# Side-chain substitutions in a minibinder against Ibp1

## The starting design

The target was Ibp1, a Cdc25 phosphatase from Sordariomycetes, and the sequence used may represent one domain of it.

Target sequence: MSRFTIANLPRMEVAALSEQLRTLQAPDNSIAVVDVRDGDHIGGHIKGSKWVPSHQFDAQLPTLLRQLENTQTVVFHCALSKQRGPSAALQYIRAREAEHGAASIAAPDSANMSARTDSNDQRTSELEGEAHQKYTPVAQKVCVLRGGFSKWQEAHGTDERLTEAYVKDLWEDY

Starting binder: SRDLFFFHLGIAIYNIIMNIRREADEKVAATGSEEEKKRIREEARAQKKIYRELWDEALELHDQ

This is the structural model for those sequences.
Amino acid sequence: MSRFTIANLPRMEVAALSEQLRTLQAPDNSIAVVDVRDGDHIGGHIKGSKWVPSHQFDAQLPTLLRQLENTQTVVFHCALSKQRGPSAALQYIRAREAEHGAASIAAPDSANMSARTDSNDQRTSELEGEAHQKYTPVAQKVCVLRGGFSKWQEAHGTDERLTEAYVKDLWEDY
Amino acid sequence: SRDLFFFHLGIAIYNIIMNIRREADEKVAATGSEEEKKRIREEARAQKKIYRELWDEALELHDQ
């Protein structure tokens, strides 16, 4: 049950992401958006998102892990969030867990911070008193934006507070 | 490589879609008939949908 798959990756709805972006209380540390689109990145993007094309993701992953080390929520997406976004999220999760341990990632169903880590947290806390800072104190939530940029732009494409470099001719039905 | 080919395919498809809209806008500006404007817009919408669906299908095949 604790394993991440494409099917069980947490999903965030467009409306939830836009609300969090509108109500940021800290600059960039509370939430980050990672856009893994390739040539389909033209036509607009979520304001403030990090563009890490899927064909470069493996090479950029170490840098991304460092940049996002203390971020509370990381949202991955592609055009539709069916394959590239979920695959990137899985790679990121596995790399972060490899570097910082399983407690560094929130459980797949973020509603339950189950007791499976409670005894480890107690013993890990005793060891961390002198341990070097490889462990992050944050159980980072990693999720996928449901519907990808395609769904995002339907709701927020023309909102310049939320979407940057939007090319409406590409997306409108007309 | 396959990834680089896919990258350029995406750019090409998106440029085609943008050109469809631009050409439709020119035709709409050249007519006074609201019925003709509606027909032009519907045709452009149908053409753009074809290319968006082609791209979506290409994305699914790329990830296999």
């Amino acid at each position: 049950m604790s394993r991440f798959t494409i099917a069980n990756l947490p999903r965030m709805e467009v409306a939830a992401l836009s609300e969090q972006l509108r109500t940021l209380q800290a600059p960039d540390n509370s939430i980050a958006v990672v856009d893994v689109r390739d040539g389909d990145h033209i036509g607009g993007h979520i304001k403030g998102s990090k563009w890490v094309p899927s064909h470069q993701f493996d090479a950029q992953l170490p840098t991304l892990l460092r940049q996002l080390e203390n971020t509370q929520t990381v949202v991955f997406h592609c055009a539709l969030s069916k394959q590239r976004g979920p695959s990137a999220a899985l790679q990121y999760i596995r790399a972060r867990e490899a570097e910082h341990g399983a407690a560094s990632i929130a459980a797949p169903d973020s509603a339950n911070m189950s007791a499976r880590t409670d005894s480890n947290d107690q013993r890990t806390s005793e060891l961390e008193g002198e341990a070097h800072q490889k462990y992050t104190p944050v159980a980072q939530k990693v999720c996928v934006l449901r519907g990808g940029f395609s769904k995002w732009q339907e709701a927020h494409g023309t909102d310049e507070r939320l979407t940057e470099a939007y090319v409406k001719d590409l997306w409108e039905d007309y | 490589s396959r990834d680089l080919f896919f990258f350029h395919l995406g750019i090409a498809i998106y440029n085609i879609i943008m050109n469809i809209r631009r050409e439709a806008d020119e035709k709409v500006a050249a007519t006074g008939s609201e019925e003709e404007k509606k027909r032009i817009r519907e045709e452009a919408r149908a053409q753009k949908k074809i290319y968006r669906e082609l791209w979506d299908e290409a994305l699914e095949l790329h990830d296999q």

The binder was a 64-residue miniprotein with two helices, and at the outset it could not be placed reliably on the target. All structures and outcomes here were computed, with each effect judged by comparing predicted interfaces, and none was measured. Each round made one substitution in the parent, the best design up to that point.

## Round 1: H62N

H62N, in helix 2, left predicted binding about the same. In the variant, N62 hydrogen-bonded to target D40 and lay against R84, with a backbone hydrogen bond there too. These contacts brought no clear advantage, and the starting design remained the parent.

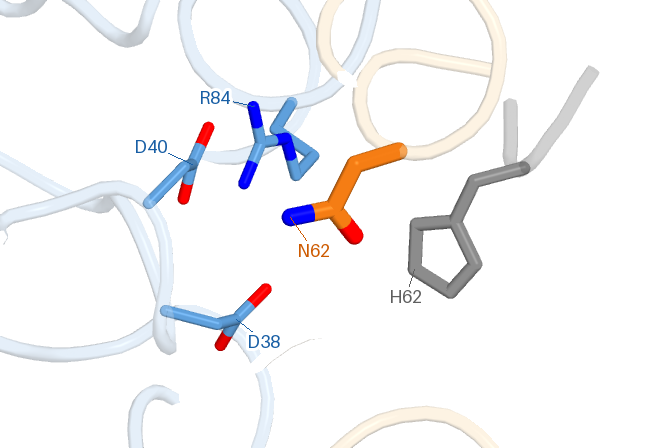
H62N near target D38, D40 and R84, with the old binder laid onto the new pose, the old side chain gray, the new one orange and target residues blue. The close-ups each come from a single predicted structure, whose polar contacts are dashed; the text follows the consensus of the predictions, so the two can differ.

## Round 2: D63R

The calculation was indifferent to D63R, a charge reversal in helix 2. Neither design settled convincingly on the target, so the comparison said little about which charge belonged here. D63 stayed.

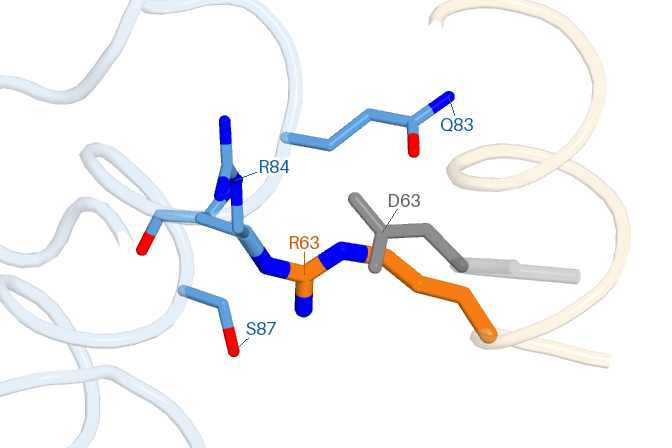
D63R with target Q83, R84 and S87.

## Round 3: G10Y

G10Y, in helix 1, was strongly favored by the calculation. The new tyrosine rested against target G39 and D40. A target glycine leaves the backbone exposed for a side chain to cover, which the binder's own glycine could not do. Filling this space, perhaps while also steadying the helix, probably helped define the pose. This variant became the parent.

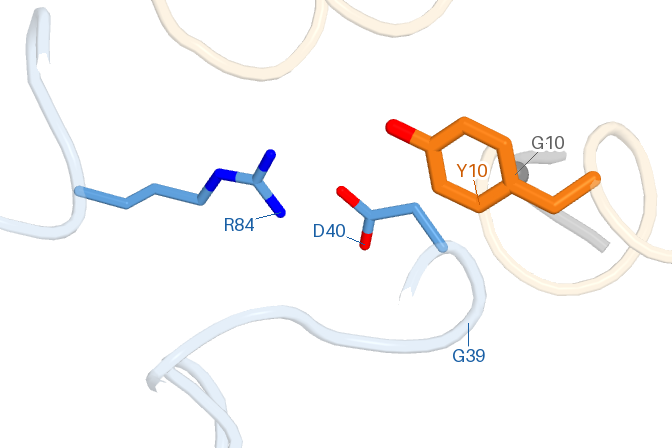
G10Y with target G39, D40 and R84.

## Round 4: Y10L

Y10L was predicted to bind worse. Leucine still touched target D40 but no longer covered G39, suggesting that its short, branched shape fitted less well. Farther along, binder I17 and K48 lost contact with target D169, while binder M18 gained it. Y10 was kept.

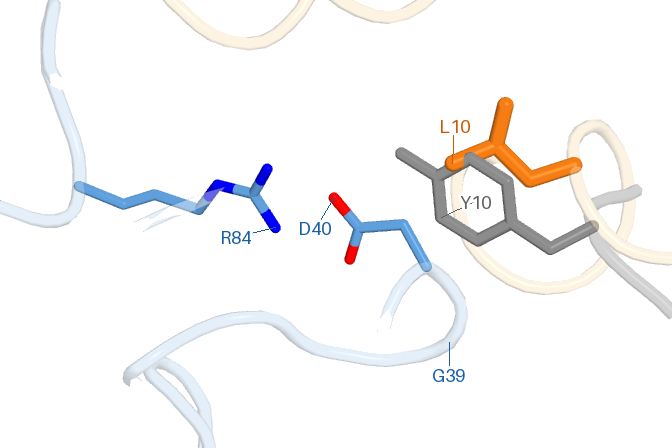
Y10L with target G39, D40 and R84.

## Round 5: I17L

Predicted binding hardly changed with I17L, in helix 1. Isoleucine had leaned on target D169, whereas leucine only grazed L170. Binder K48 lost its salt bridge to D169, but binder F7 and I11 reached target H55 and G39, respectively. Gains and losses may have balanced, and the parent stood.

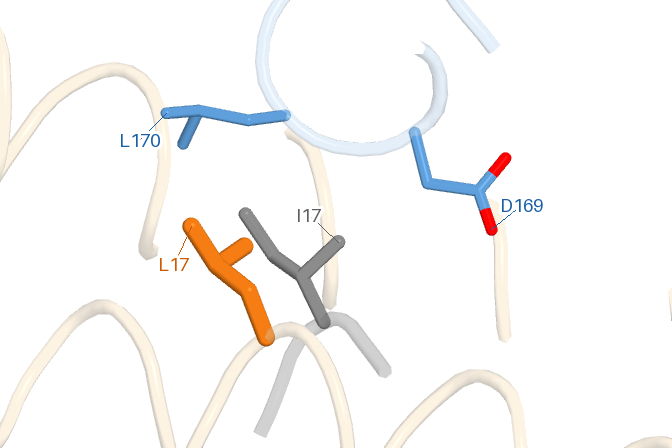
I17L with target D169 and L170.

## Round 6: D3E

D3E, near the start of helix 1, was neither favored nor disfavored. Both acids touched target H55 and sat close to the like charge of D38. The longer side chain left that arrangement intact and was not adopted.

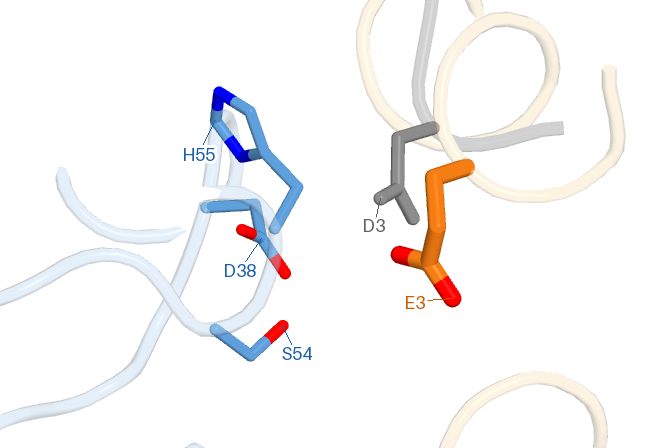
D3E with target D38, S54 and H55.

## Round 7: Y10Q

Y10Q was predicted to bind about as well as the parent. Glutamine, like tyrosine, covered target G39 and D40, so a ring was apparently not essential. Binder I17 and K48 let go of target D169, as they had with Y10L, which made that loss an unlikely explanation for leucine's result. Y10 remained.

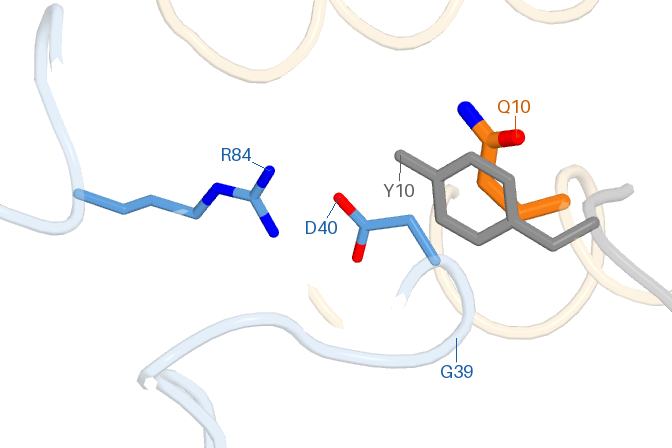
Y10Q with target G39, D40 and R84.

## Round 8: D3S

The calculation showed no real preference for D3S. Serine removed the like-charge pairing with target D38 but only brushed H55, and binder K48 lost its salt bridge to target D169. Any relief from repulsion was either small or offset, so D3 was retained.

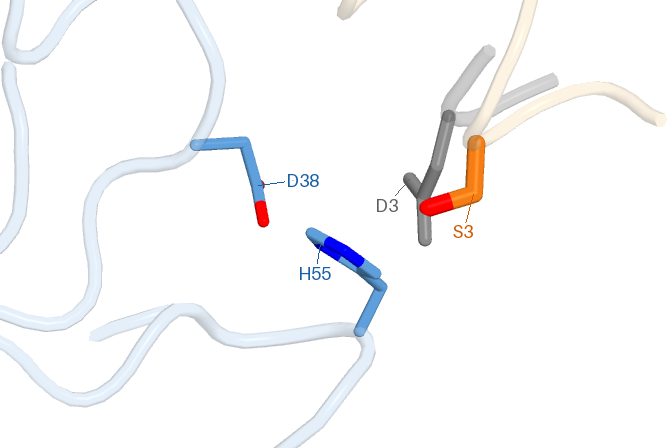
D3S with target D38 and H55.

## Round 9: Y10F

Y10F was disfavored by the calculation. Phenylalanine covered target G39 and D40 as tyrosine had, and the losses around target D169 matched those of the tolerated glutamine. The contacts therefore did not explain the result, although the missing hydroxyl might have mattered beside the acidic D40. The parent was unchanged.

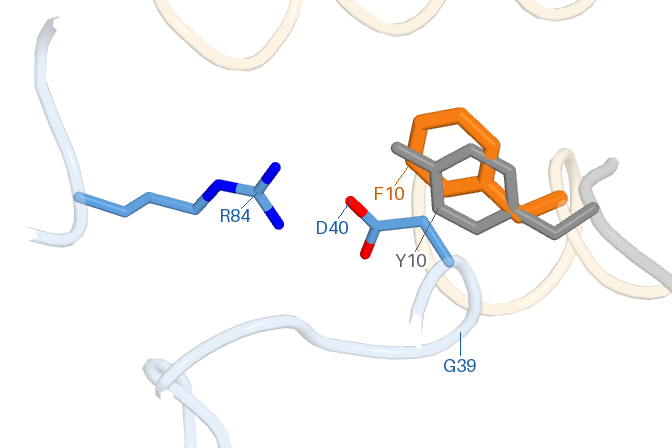
Y10F with target G39, D40 and R84.

## Round 10: H62N

H62N, now made alongside Y10, was predicted to bind better. Histidine had touched target D38 and R84 and hydrogen-bonded to R84. Asparagine stayed against R84 but directed its hydrogen bond to D38, and its compact amide may have fitted better between these charged residues. The same substitution had been neutral in round 1, so its value seemed to depend on an already settled pose. N62 was carried forward.

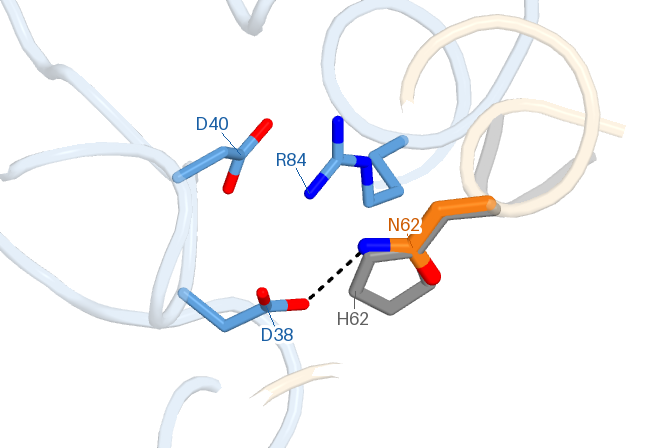
H62N with target D38, D40 and R84.

## Round 11: D56F

The calculation favored D56F, in helix 2. Aspartate had made no lasting contact with the target, whereas phenylalanine lay against W171. A nonpolar side chain plausibly suited this tryptophan better, and it also removed a negative charge near an acidic stretch of the target. Binder R52 moved its hydrogen bond from the backbone of target L170 to that of D169. F56 joined the parent.

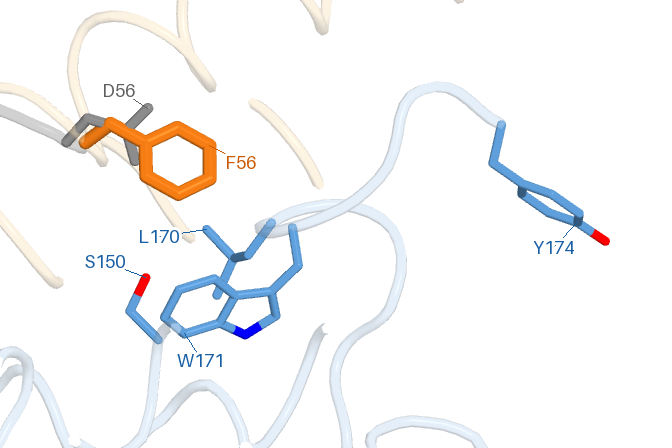
D56F with target S150, L170, W171 and Y174.

## Round 12: L59Q

With L59Q, in helix 2, the design was predicted to bind worse. Leucine had bridged target D40, A79 and W171. Glutamine kept D40 and A79, even hydrogen-bonding to D40, but lost W171. The polar bond apparently could not repay the lost hydrophobic contact, and L59 stayed.

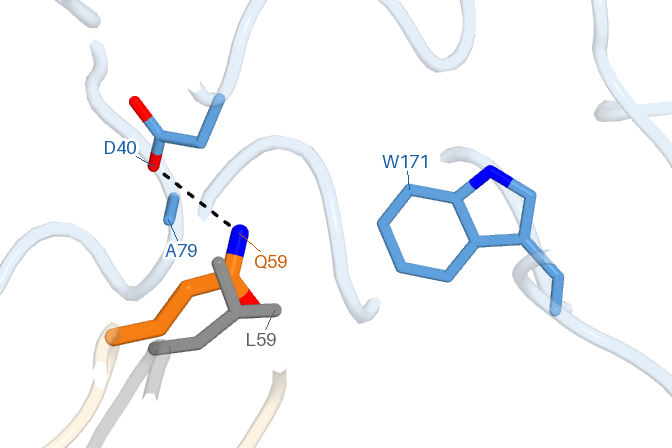
L59Q with target D40, A79 and W171.

## Round 13: E57K

E57K, also in helix 2, made little difference to predicted binding. Neither side chain engaged the target steadily, which probably explained why a charge reversal was tolerated. Binder E60 lost its salt bridge to target K82 without evident cost. The substitution was set aside.

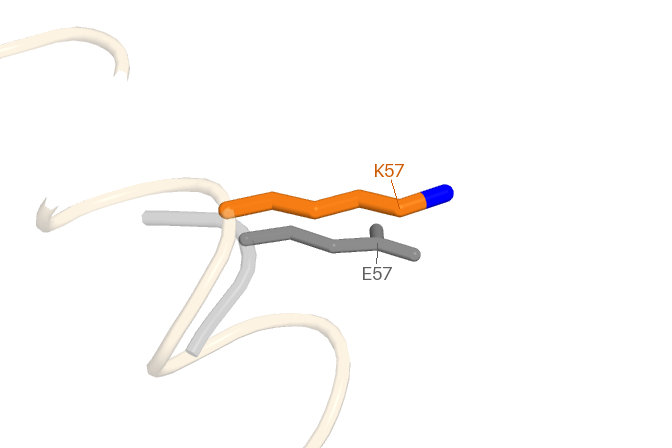
E57K, with no target residue close enough to be drawn.

## Round 14: Y14K

Y14K, in helix 1, was predicted to bind far worse. Tyrosine had rested on target I42 and V167, and lysine touched both of these and L170 as well. All are hydrophobic, so a flexible, charged chain was probably a poor replacement for a broad ring, despite reaching another residue. Y14 was kept.

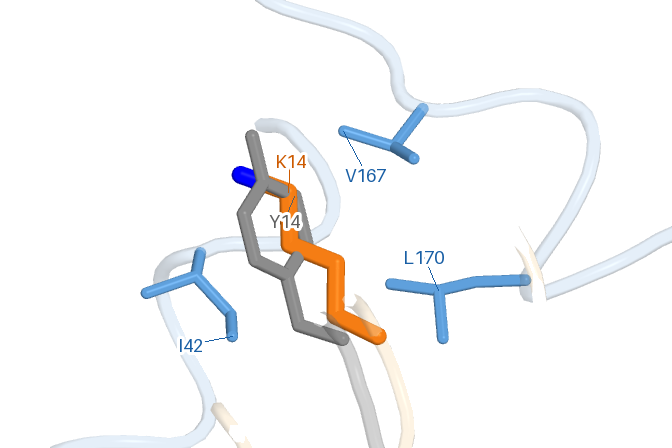
Y14K with target I42, V167 and L170.

## Round 15: D63Y

The calculation strongly disfavored D63Y. In the parent, D63 hydrogen-bonded to the target backbone from L80 through R84 and formed a salt bridge with R84. This segment lies in the phosphatase's phosphate-binding loop, which is shaped to hold an anion. Tyrosine hydrogen-bonded to target D38 and R84 but gave up both the backbone network and the salt bridge, the likely cause of the large drop. The neutral D63R result had come before there was a dependable pose to disrupt. D63 remained.

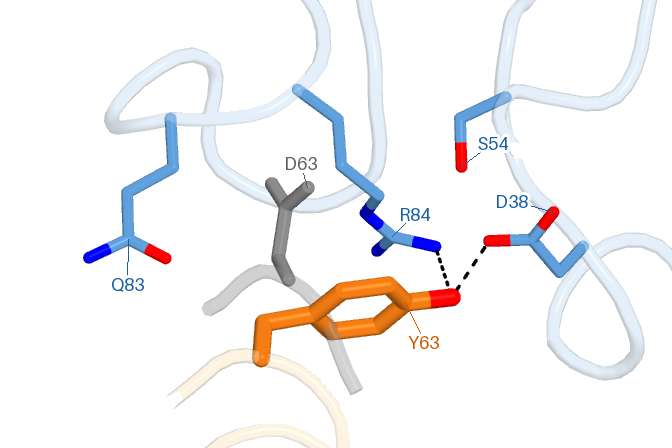
D63Y with target D38, S54, Q83 and R84, the old binder laid onto the new pose.

## Round 16: F56L

F56L was favored by the calculation. Leucine preserved the contact with target W171, so the position apparently needed nonpolar surface but not a ring. Binder K48 gained a hydrogen bond to the backbone of target Y174, while binder R52 lost its bond to the backbone of D169. The smaller side chain may have let the helix settle more comfortably, though the contacts did not establish this. L56 entered the parent.

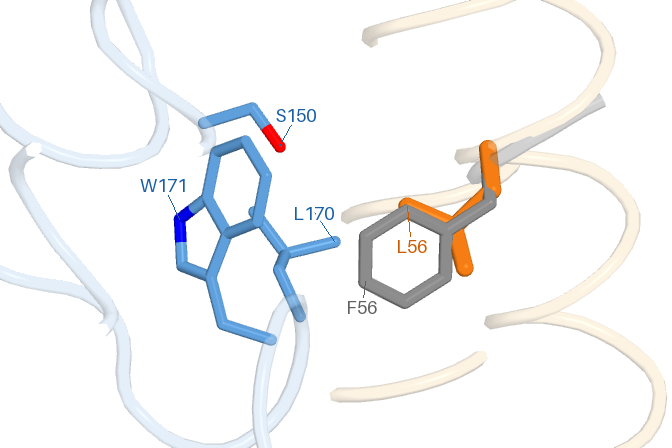
F56L with target S150, L170 and W171.

## Round 17: Y10W

Y10W weakened predicted binding. Tryptophan still covered target G39 and D40, but binder L56 lost target W171, and binder D63 lost its hydrogen bond to the backbone of Q83. The larger ring may have nudged helix 2 away from these partners. Y10 stayed.

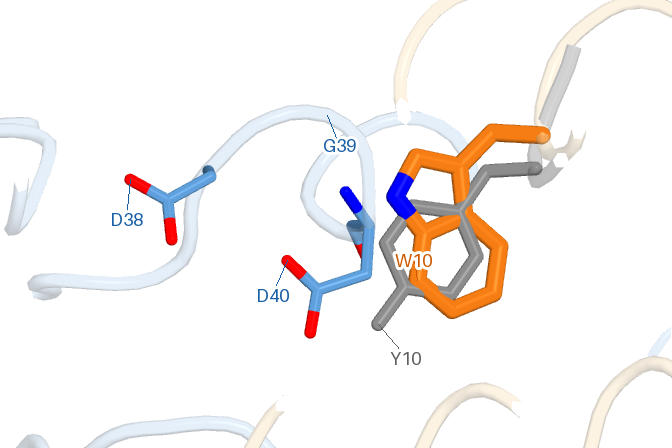
Y10W with target D38, G39 and D40.

## Round 18: Y10F

Y10F, repeated in the current parent, was predicted to bind about equally well. Phenylalanine again covered target G39 and D40, although binder L59 slipped off target A79. Set beside round 9, this suggested that any benefit of the hydroxyl depended on the rest of the interface. The parent was retained.

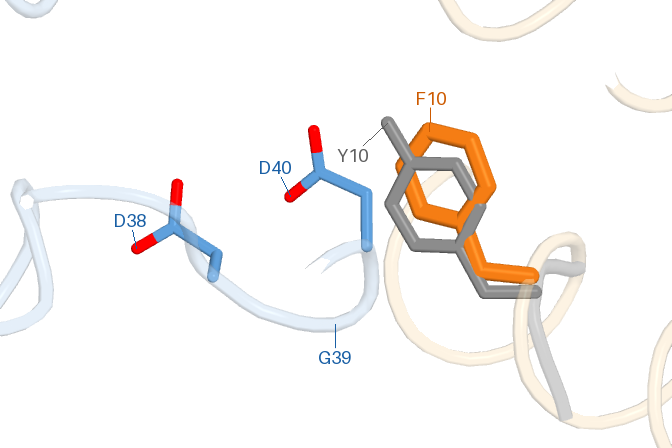
Y10F with target D38, G39 and D40.

## The resulting design

The best design came from round 16 and carried G10Y, D56L and H62N. It was predicted to bind far better than the start, with a confidently modelled interface.

Final binder: SRDLFFFHLYIAIYNIIMNIRREADEKVAATGSEEEKKRIREEARAQKKIYRELWLEALELNDQ

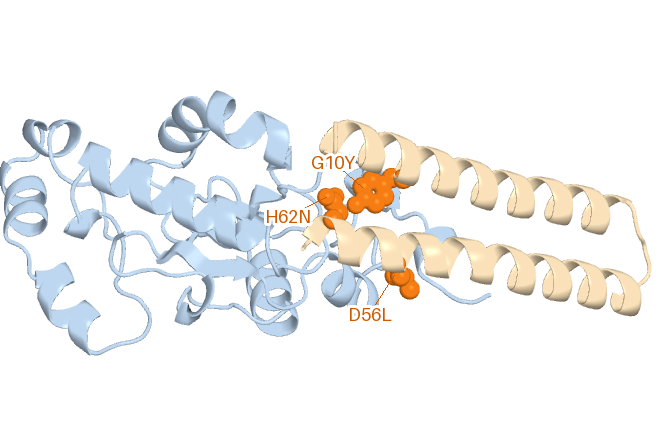
The whole final complex, with the target pale blue, the binder pale orange and the side chains that differ from the start as orange spheres.

## What the target wants from a binder

The predictions favored a small acid at binder position 63, engaging the backbone of the target's S81 to R84 loop and the charge of R84. Beside it, they favored asparagine at 62, hydrogen-bonded to target D38.

On helix 1, they favored a side chain at position 10 that covered target G39 and D40. Tyrosine was never bettered and glutamine matched it, while phenylalanine matched it in only one of two backgrounds. Position 14 was best served by its aromatic ring against target I42 and V167.

On helix 2, the calculations favored leucines at 56 and 59 against target W171. Binder W55 extended this largely hydrophobic patch to target I42 and L170, and binder R21, R45, K48 and R52 formed salt bridges with target D169 or D173. The tryptophan and these basic residues were never substituted, so their value was inferred from the model alone.

The choices to avoid, by these predictions, were glycine, leucine or tryptophan at binder position 10, lysine at 14, aspartate at 56, glutamine at 59 and tyrosine at 63. The substitutions tried at 3, 17 and 57 mattered little.